Biochemist: The target is a SufE family protein from a Calditrichota bacterium: MTIEEKIEEYADTFSFLEGLDKMEYLVDLAKKAPGLPPEERNEANRVTGCASETWVSVRGTPEDVVIQGDSEALIVKGMLYMLSDTVNHHTRDEILALDEQHLLESYGLGGSITNKRMNGFASALLKIKNQLQKL

The starting binder is an antibody Fv, numbered sequentially along each chain: VH: DVQLQQSGAELVRPGASVKLSCKASGYTYTNYIFHWVKQTPVHGLEWIGAILLDIGTTAYSQKFKGKATKTADKSSSTAYMELRSLTSEDSAVYYCTIPRNGVRGLAYWGQGTLVTVSS VL: DIVMTQSPKSMSMSVGERVTLSCKASENIGNALSWYQQKPEQSPKLLIYGASNRYTGVPDRFTGSGSATDFTLTLSSVQAEDLADYYCGQYQGRTITFGAGTKLELK

Folding the sequences together gives this model.
């Protein structure tokens, strides 16, 4: 499944959901997320620009990337899980091509998420991209 | 590919209820949207409604509100539809169907369940 | 509610003829239109989504076109296996509405 196809799957799901059901769904996604072990919740992995404590971790190869995220905020953790489900086992170049400023809109969440959460998510993706450059 | 297996044909009396099932297999989504479609010779295909497997959120065609109730079981990837207060107008083939990821269309269809309401 | 109007109700064709089926929406649905084929005693099959995209395995003689309110399905050269009922459906937001269908018969 391509990254674009996975984004469209989430967009179809969110277009089916109304109001608070979108947030409830993100919380359900967070429950699926394994999170990060405590040793990886460190300053090197910390995302600046998020109101909540948030971390991202990148591993794998340029041909097979694996990201993981964690956050003390369940909505943010859910969004990071969705991102990881979308991009994992794809190439670095495919992930670098994502538009961090508009990705949540592509998922169908543009009108449903506060600007603070949108900016925090964009900051998380930017940090992931910076880590990907070092692979 | 997704396979949709529907429950068997039903012969029921007017005023009764019937509960139809649809099980998805062969591809694991974390979140199916199960649609139900009624077919009669008079009206052709009619959309009844849908249910989101993961959290049970439903949508209904205005025509079928009060007639159909949808539920789902996440652990078995099974959707259910109960039709109540049956009349001869409820005699039909009932399909379950789901969209494919990234395709805005009903890509996977069950084999259909015939419901016959005896007059 | 969005109403989908299909025409003609039925038509008889010879193999090799070009066929055009019409579907009109009561309001602007953009490109949120799909076409389905149903052969006797079979479940419907998706042919076209997004007004013009062929679904997997659909022969290239099937072409979807149109936008907003007026849509067509064209078969460039009808084959015997194309004898079926054809339905359009709008797939916008949470709800779906089907047209009444067009029956395609062989002469």
């Amino acid at each position: 499944m391509t990254i674009e196809e996975k984004i469209e799957e989430y967009a179809d799901t969110f277009s089916f959901l109304e109001g608070l059901d979108k947030m409830e769904y993100l919380v359900d996604l967070a429950k699926k997320a394994p999170g990060l072990p405590p040793e990886e919740r460190n300053e090197a992995n910390r995302v600046t620009g998020c109101a909540s404590e948030t971390w991202v971790s990148v591993r794998g190869t340029p041909e097979d990337v694996v990201i993981q995220g964690d956050s003390e905020a369940l909505i943010v953790k859910g969004m990071l899980y969705m991102l990881s489900d979308t991009v994992n086992h794809h190439t670095r170049d495919e992930i670098l091509a994502l538009d961090e400023q508009h990705l949540l809109e592509s998922y169908g969440l543009g009108g449903s998420i506060t600007n603070k959460r949108m900016n925090g998510f964009a900051s998380a993706l930017l940090k992931i991209k910076n880590q990907l450059q070092k692979l | 590919d997704v396979q949709l297996q529907q429950s068997g044909a039903e012969l029921v009396r007017p005023g009764a209820s019937v509960k139809l099932s649809c099980k998805a297999s062969g591809y694991t989504y974390t979140n199916y949207i199960f649609h139900w479609v009624k077919q009669t010779p008079v009206h052709g295909l009619e959309w009844i409604g849908a249910i989101l497997l993961d959290i049970g959120t439903t949508a209904y065609s205005q025509k079928f509100k009060g007639k159909a109730t949808k539920t789902a079981d996440k652990s078995s990837s099974t959707a259910y539809m109960e039709l109540r207060s049956l009349t001869s107008e409820d005699s039909a083939v009932y399909y379950c169907t789901i969209p494919r990821n990234g395709v805005r269309g009903l890509a996977y269809w069950g084999q259909g369940t015939l419901v016959t309401v005896s007059s | 509610d969005i109403v989908m109007t299909q025409s003609p109700k039925s038509m008889s064709m010879s193999v090799g003829e070009r066929v055009t089926l019409s579907c009109k929406a009561s309001e602007n649905i953009g490109n949120a239109l799909s076409w389905y084929q149903q052969k006797p005693e079979q479940s419907p099959k998706l042919l076209i989504y997004g007004a013009s995209n062929r679904y997997t395995g659909v022969p290239d003689r099937f072409t979807g076109s149109g936008s907003a309110t007026d849509f067509t399905l064209t078969l460039s050269s009808v084959q015997a296996e194309d004898l079926a009922d054809y339905y359009c459906g709008q797939y916008q937001g949470r709800t779906i509405t089907f047209g009444a269908g067009t029956k395609l018969e062989l002469k």

Where does it sit?

Structural biologist: On a mostly helical, acidic surface surrounding the target's Phe16, Leu17 and Tyr25. All the structures are modeled, and every verdict on binding is a prediction drawn from them, not a measurement.

Biochemist: The first round changes VH Thr57 to Val and VH Leu106 to Arg. What happens?

Structural biologist: Thr57 touches target Phe16 and Leu17; Leu106 has no lasting contact. Predicted binding is improved, making this the working design. Val57 meets target Leu17 and Asp21, and VH Leu52 reaches target Tyr25. Better nonpolar packing is plausible, though Arg106 could contribute without a partner.

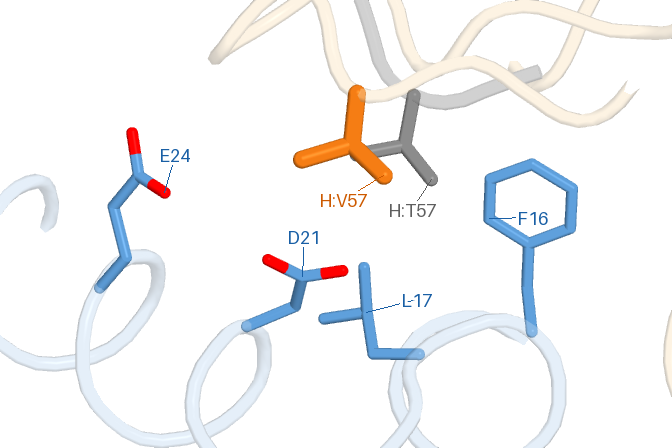
VH Thr57 to Val, old side chain gray and new orange, with target Phe16, Leu17 and Asp21 in blue. In every panel, a dashed line is a polar contact in that particular model; the text goes by what most predictions agree on, which may be fewer bonds.

Biochemist: What about VH Tyr29 to Phe with VL Arg94 to Pro?

Structural biologist: Tyr29 has no regular partner, while Arg94 lies against target Phe16 and salt-bridges Glu18. The pair underperforms the working design in silico. Phe29 reaches target Glu9, but Pro94 retains only Phe16, so the lost charge pair may matter.

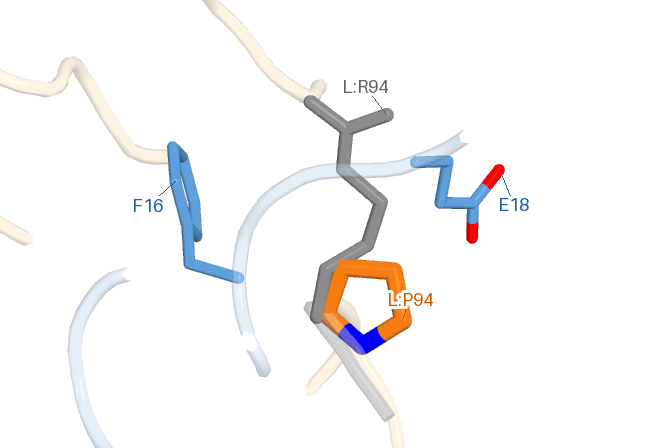
VL Arg94 to Pro beside target Phe16 and Glu18.

Biochemist: And VL Arg94 to Pro alone?

Structural biologist: The arginine starts with the same contacts, and without it predicted binding is sharply reduced. Proline again loses target Glu18, and VH Asn31 loses its hydrogen bond to target Tyr25. VH Phe29 apparently cushions the loss when present.

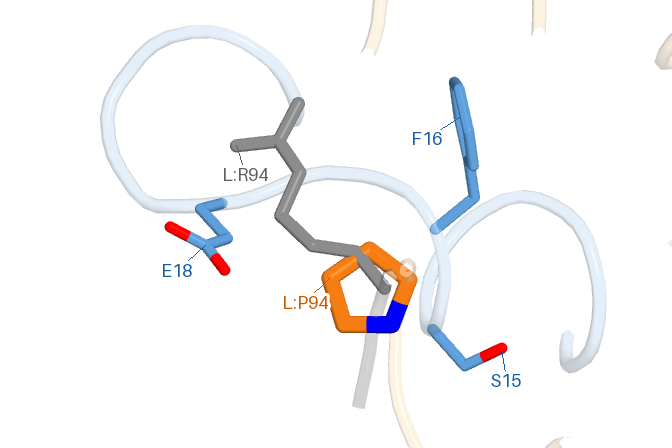
VL Arg94 to Pro with target Ser15, Phe16 and Glu18.

Biochemist: How about VH Tyr29 to Asn and VH Asn101 to Arg?

Structural biologist: Only Asn101 engages the target, at Met1 and Glu9. This variant outperforms the working design in silico and replaces it. Arg101 hydrogen-bonds to target Thr13 and the Glu9 backbone, and the VH Gly102 backbone to target Asp12. A long cation probably suits this acidic helix, though Asn29, without a partner, may share the credit.

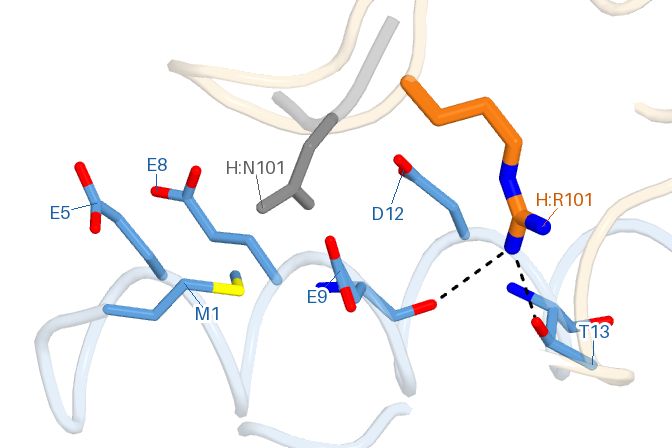
VH Asn101 to Arg near target Met1, Glu9, Asp12 and Thr13.

Biochemist: What does VH Val57 to Ala do?

Structural biologist: Valine rests on target Leu17 and Asp21. The substitution is predicted to destabilize the complex. Alanine keeps only Asp21, suggesting that a lone methyl cannot cover the leucine.

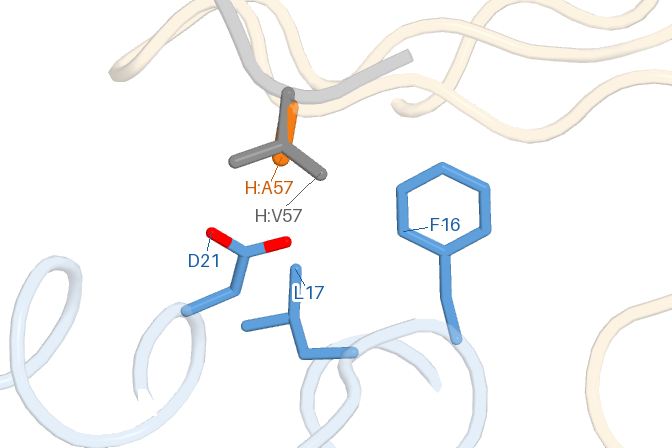
VH Val57 to Ala beside target Leu17 and Asp21.

Biochemist: And VL Arg94 to Val?

Structural biologist: Arginine still engages target Phe16 and Glu18. Valine underperforms in silico. Like proline, it keeps only Phe16, which points to the Glu18 salt bridge rather than proline's rigidity alone.

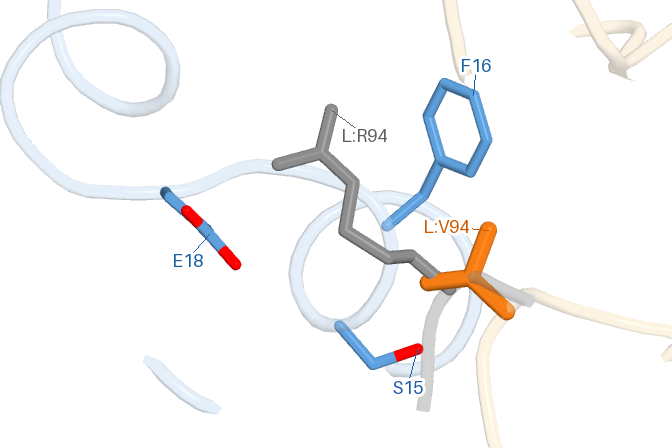
VL Arg94 to Val near target Phe16 and Glu18.

Biochemist: What of VH Ile55 to Val with VH Arg101 to Ser?

Structural biologist: Ile55 spans target Glu24, Tyr25 and Asp28; Arg101 bonds to target Glu9 and Thr13. Predicted binding is greatly reduced. Val55 gives up Glu24, and Ser101 loses Thr13, touching Glu9 and bonding to the target's Glu5 backbone. Shorter reach at either position, or the missing charge, could be responsible.

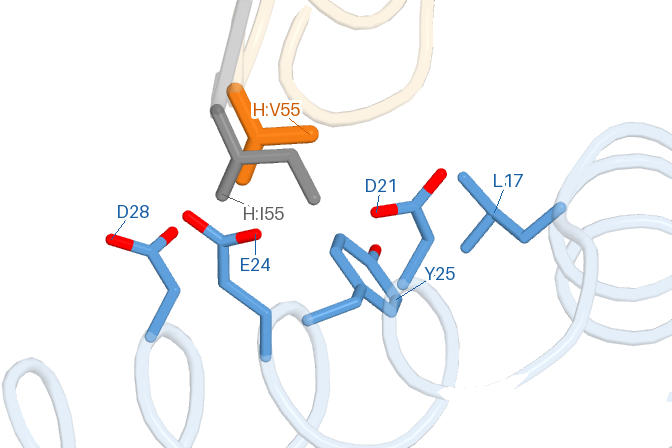
VH Ile55 to Val with target Glu24, Tyr25 and Asp28.

Biochemist: How do VH Ile33 to Tyr and VH Gly102 to Thr fare?

Structural biologist: Ile33 touches target Phe16, and the Gly102 backbone bonds to target Asp12. The pair underperforms badly in silico. Tyr33 adds target Thr13 and Leu17, but VH Leu52 loses Phe16. Thr102 meets target Glu8 and Asp12 without the backbone bond. Added bulk may disturb the fit at either position.

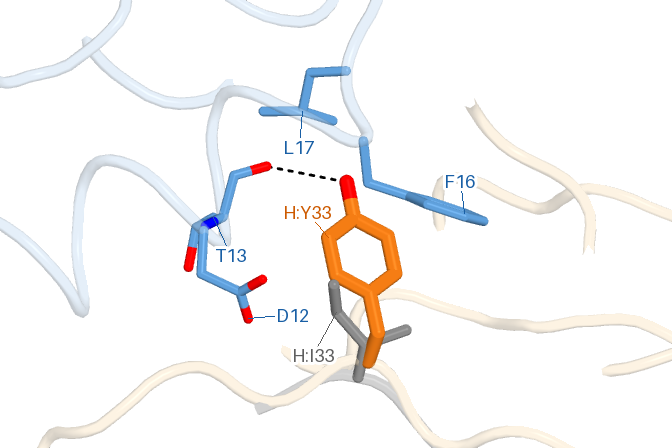
VH Ile33 to Tyr beside target Thr13, Phe16 and Leu17.

Biochemist: And VH Arg101 to Glu with VH Val103 to Ile?

Structural biologist: Arg101 bonds to target Glu9 and Thr13, while Val103 just grazes target Glu8. Predicted binding is reduced. Glu101 touches target Met1 and sits close to Glu9, where repulsion is likely; Ile103 finds no partner.

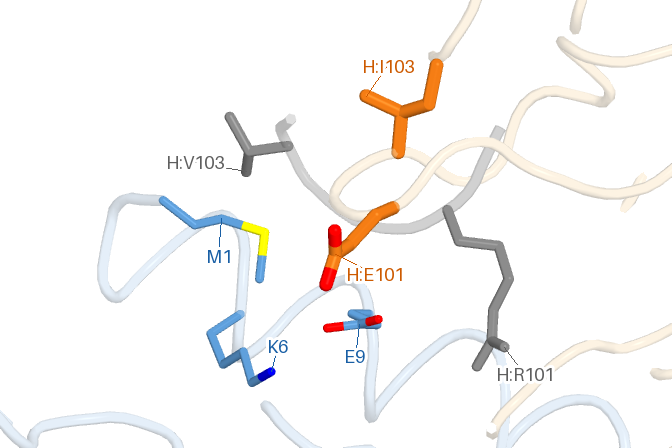
VH Arg101 to Glu and Val103 to Ile near target Met1 and Glu9, with the old binder overlaid on the new pose.

Biochemist: What happens with VL Ile96 to Leu?

Structural biologist: Ile96 has no persistent target contact. The substitution is predicted to stabilize the complex and joins the working design. Leucine has no partner either, and VH Gly102 loses its bond to target Asp12, so the contacts don't explain the gain.

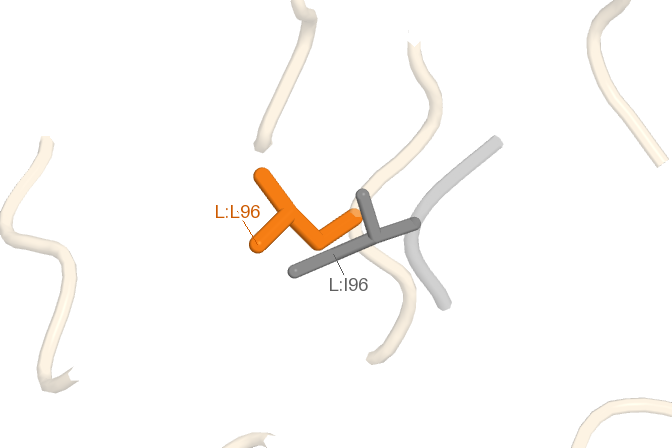
VL Ile96 to Leu, with no target residue close enough to draw.

Biochemist: And VH Leu52 to Ser?

Structural biologist: Leucine nestles among target Thr13, Phe16, Leu17 and Tyr25. Predicted binding is steeply reduced. Serine retains only Phe16, and neighboring contacts shift. It is probably too small and polar to fill this hydrophobic patch.

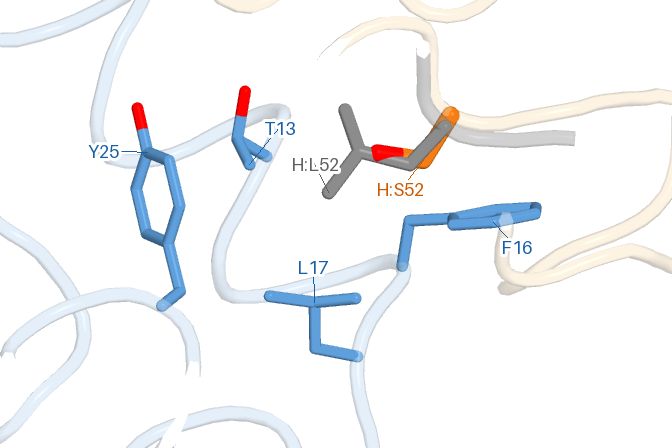
VH Leu52 to Ser among target Thr13, Phe16, Leu17 and Tyr25.

Biochemist: What about VH Asp54 to Glu with VL Thr95 to Ile?

Structural biologist: Asp54 touches target Tyr25 and salt-bridges Lys32, close to the like-charged Asp28; Thr95 has no regular partner. The variant outperforms in silico and becomes the working design. Glu54 keeps those interactions and now rests against Asp28, while VH Arg101 gains target Ala11. Extra reach may help, but an indirect effect of Ile95, which has no partner, remains possible.

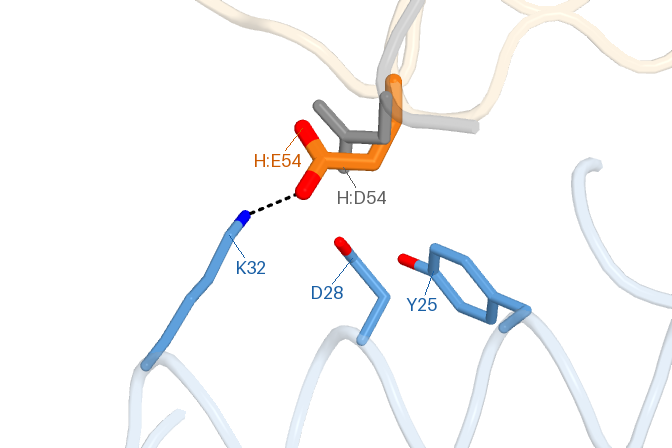
VH Asp54 to Glu with target Tyr25, Asp28 and Lys32.

Biochemist: And VH Ile33 to Val with VH Glu54 to Trp?

Structural biologist: Ile33 contacts target Phe16; Glu54 contacts target Tyr25, Asp28 and Lys32. The pair is predicted to destabilize the complex severely. Val33 keeps Phe16, whereas Trp54 merely leans on Lys32. The lost salt bridge is a plausible cause, though neither substitution is isolated.

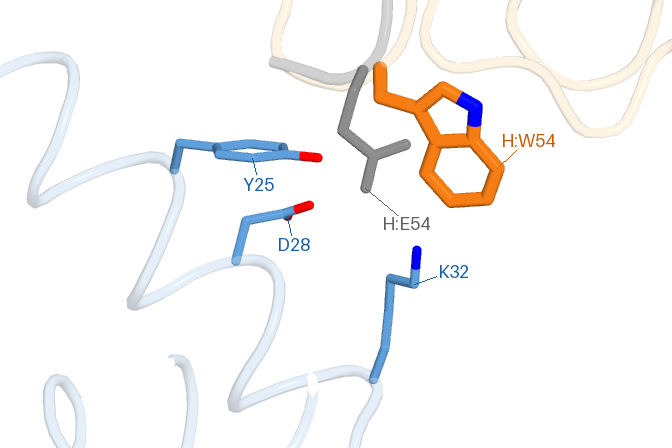
VH Glu54 to Trp near target Tyr25, Asp28 and Lys32.

Biochemist: How about VH Ile33 to Phe and VH Leu52 to Tyr?

Structural biologist: Ile33 and Leu52 both touch target Phe16, with Leu52 also on target Thr13 and Leu17. This round underperforms by a wide margin in silico. Both rings meet Thr13 and Phe16, but Tyr52 trades Leu17 for target Tyr25, and VH Glu54 slips off Tyr25 and target Asp28. The aromatics may crowd the patch.

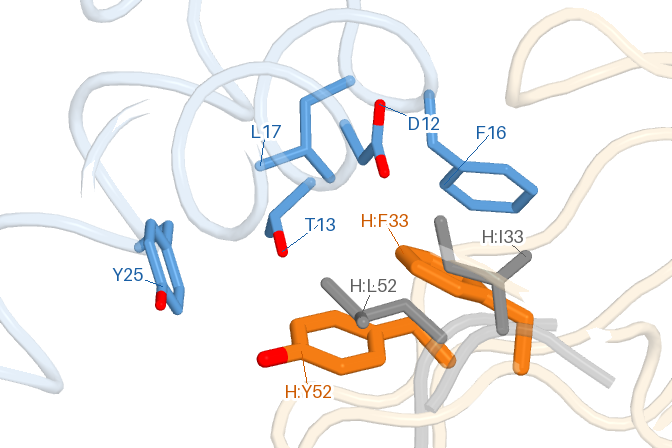
VH Ile33 to Phe and Leu52 to Tyr around target Thr13, Phe16, Leu17 and Tyr25.

Biochemist: And VH Ile55 to Tyr with VH Val57 to Asn?

Structural biologist: Ile55 covers target Glu24, Tyr25 and Asp28, and Val57 covers target Leu17 and Asp21. Predicted binding is reduced. Tyr55 hydrogen-bonds to Asp28 and Asn57 to Asp21, but the Glu24 contact goes, as does VH Glu54's packing. The new bonds may not repay those losses.

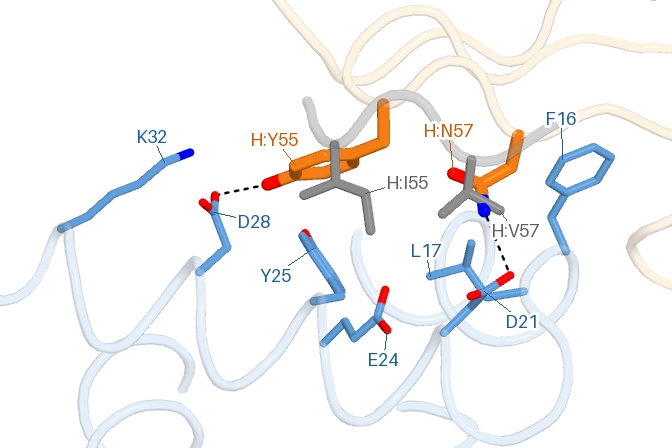
VH Ile55 to Tyr and Val57 to Asn beside target Leu17, Asp21, Glu24, Tyr25 and Asp28.

Biochemist: Which design comes out best?

Structural biologist: The one carrying VH Asn29, Glu54, Val57, Arg101 and Arg106 with VL Ile95 and Leu96. It far outperforms the start in silico, with a confidently modeled interface: VH: DVQLQQSGAELVRPGASVKLSCKASGYTNTNYIFHWVKQTPVHGLEWIGAILLEIGVTAYSQKFKGKATKTADKSSSTAYMELRSLTSEDSAVYYCTIPRRGVRGRAYWGQGTLVTVSS VL: DIVMTQSPKSMSMSVGERVTLSCKASENIGNALSWYQQKPEQSPKLLIYGASNRYTGVPDRFTGSGSATDFTLTLSSVQAEDLADYYCGQYQGRILTFGAGTKLELK

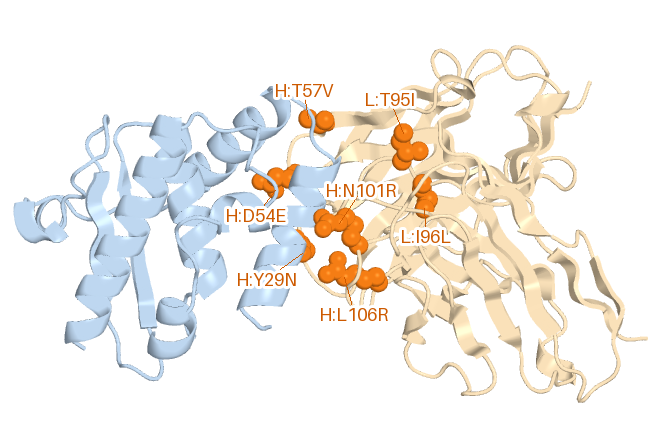
The final complex, target pale blue and binder pale orange, with substituted side chains as orange spheres.

Biochemist: So what does this target want?

Structural biologist: The predictions favor medium-sized aliphatic side chains over the target's Phe16, Leu17 and Tyr25, supplied by VH Ile33, Leu52, Ile55 and Val57. Around that patch, they favor long side chains of complementary charge: VL Arg94 for target Glu18, and VH Glu54 for target Lys32. In the final model, VH Arg100, Arg101 and Arg104 face the acidic helix bearing target Glu5, Glu9 and Asp12, with Arg101 now salt-bridging Asp12.

The predictions argue most clearly against shrinking VH Leu52 or Val57, or removing VL Arg94's charge. Less certainly, because the substitutions come in pairs, they disfavor aromatics at VH 33, 52, 54 and 55, and a short or acidic residue at VH 101.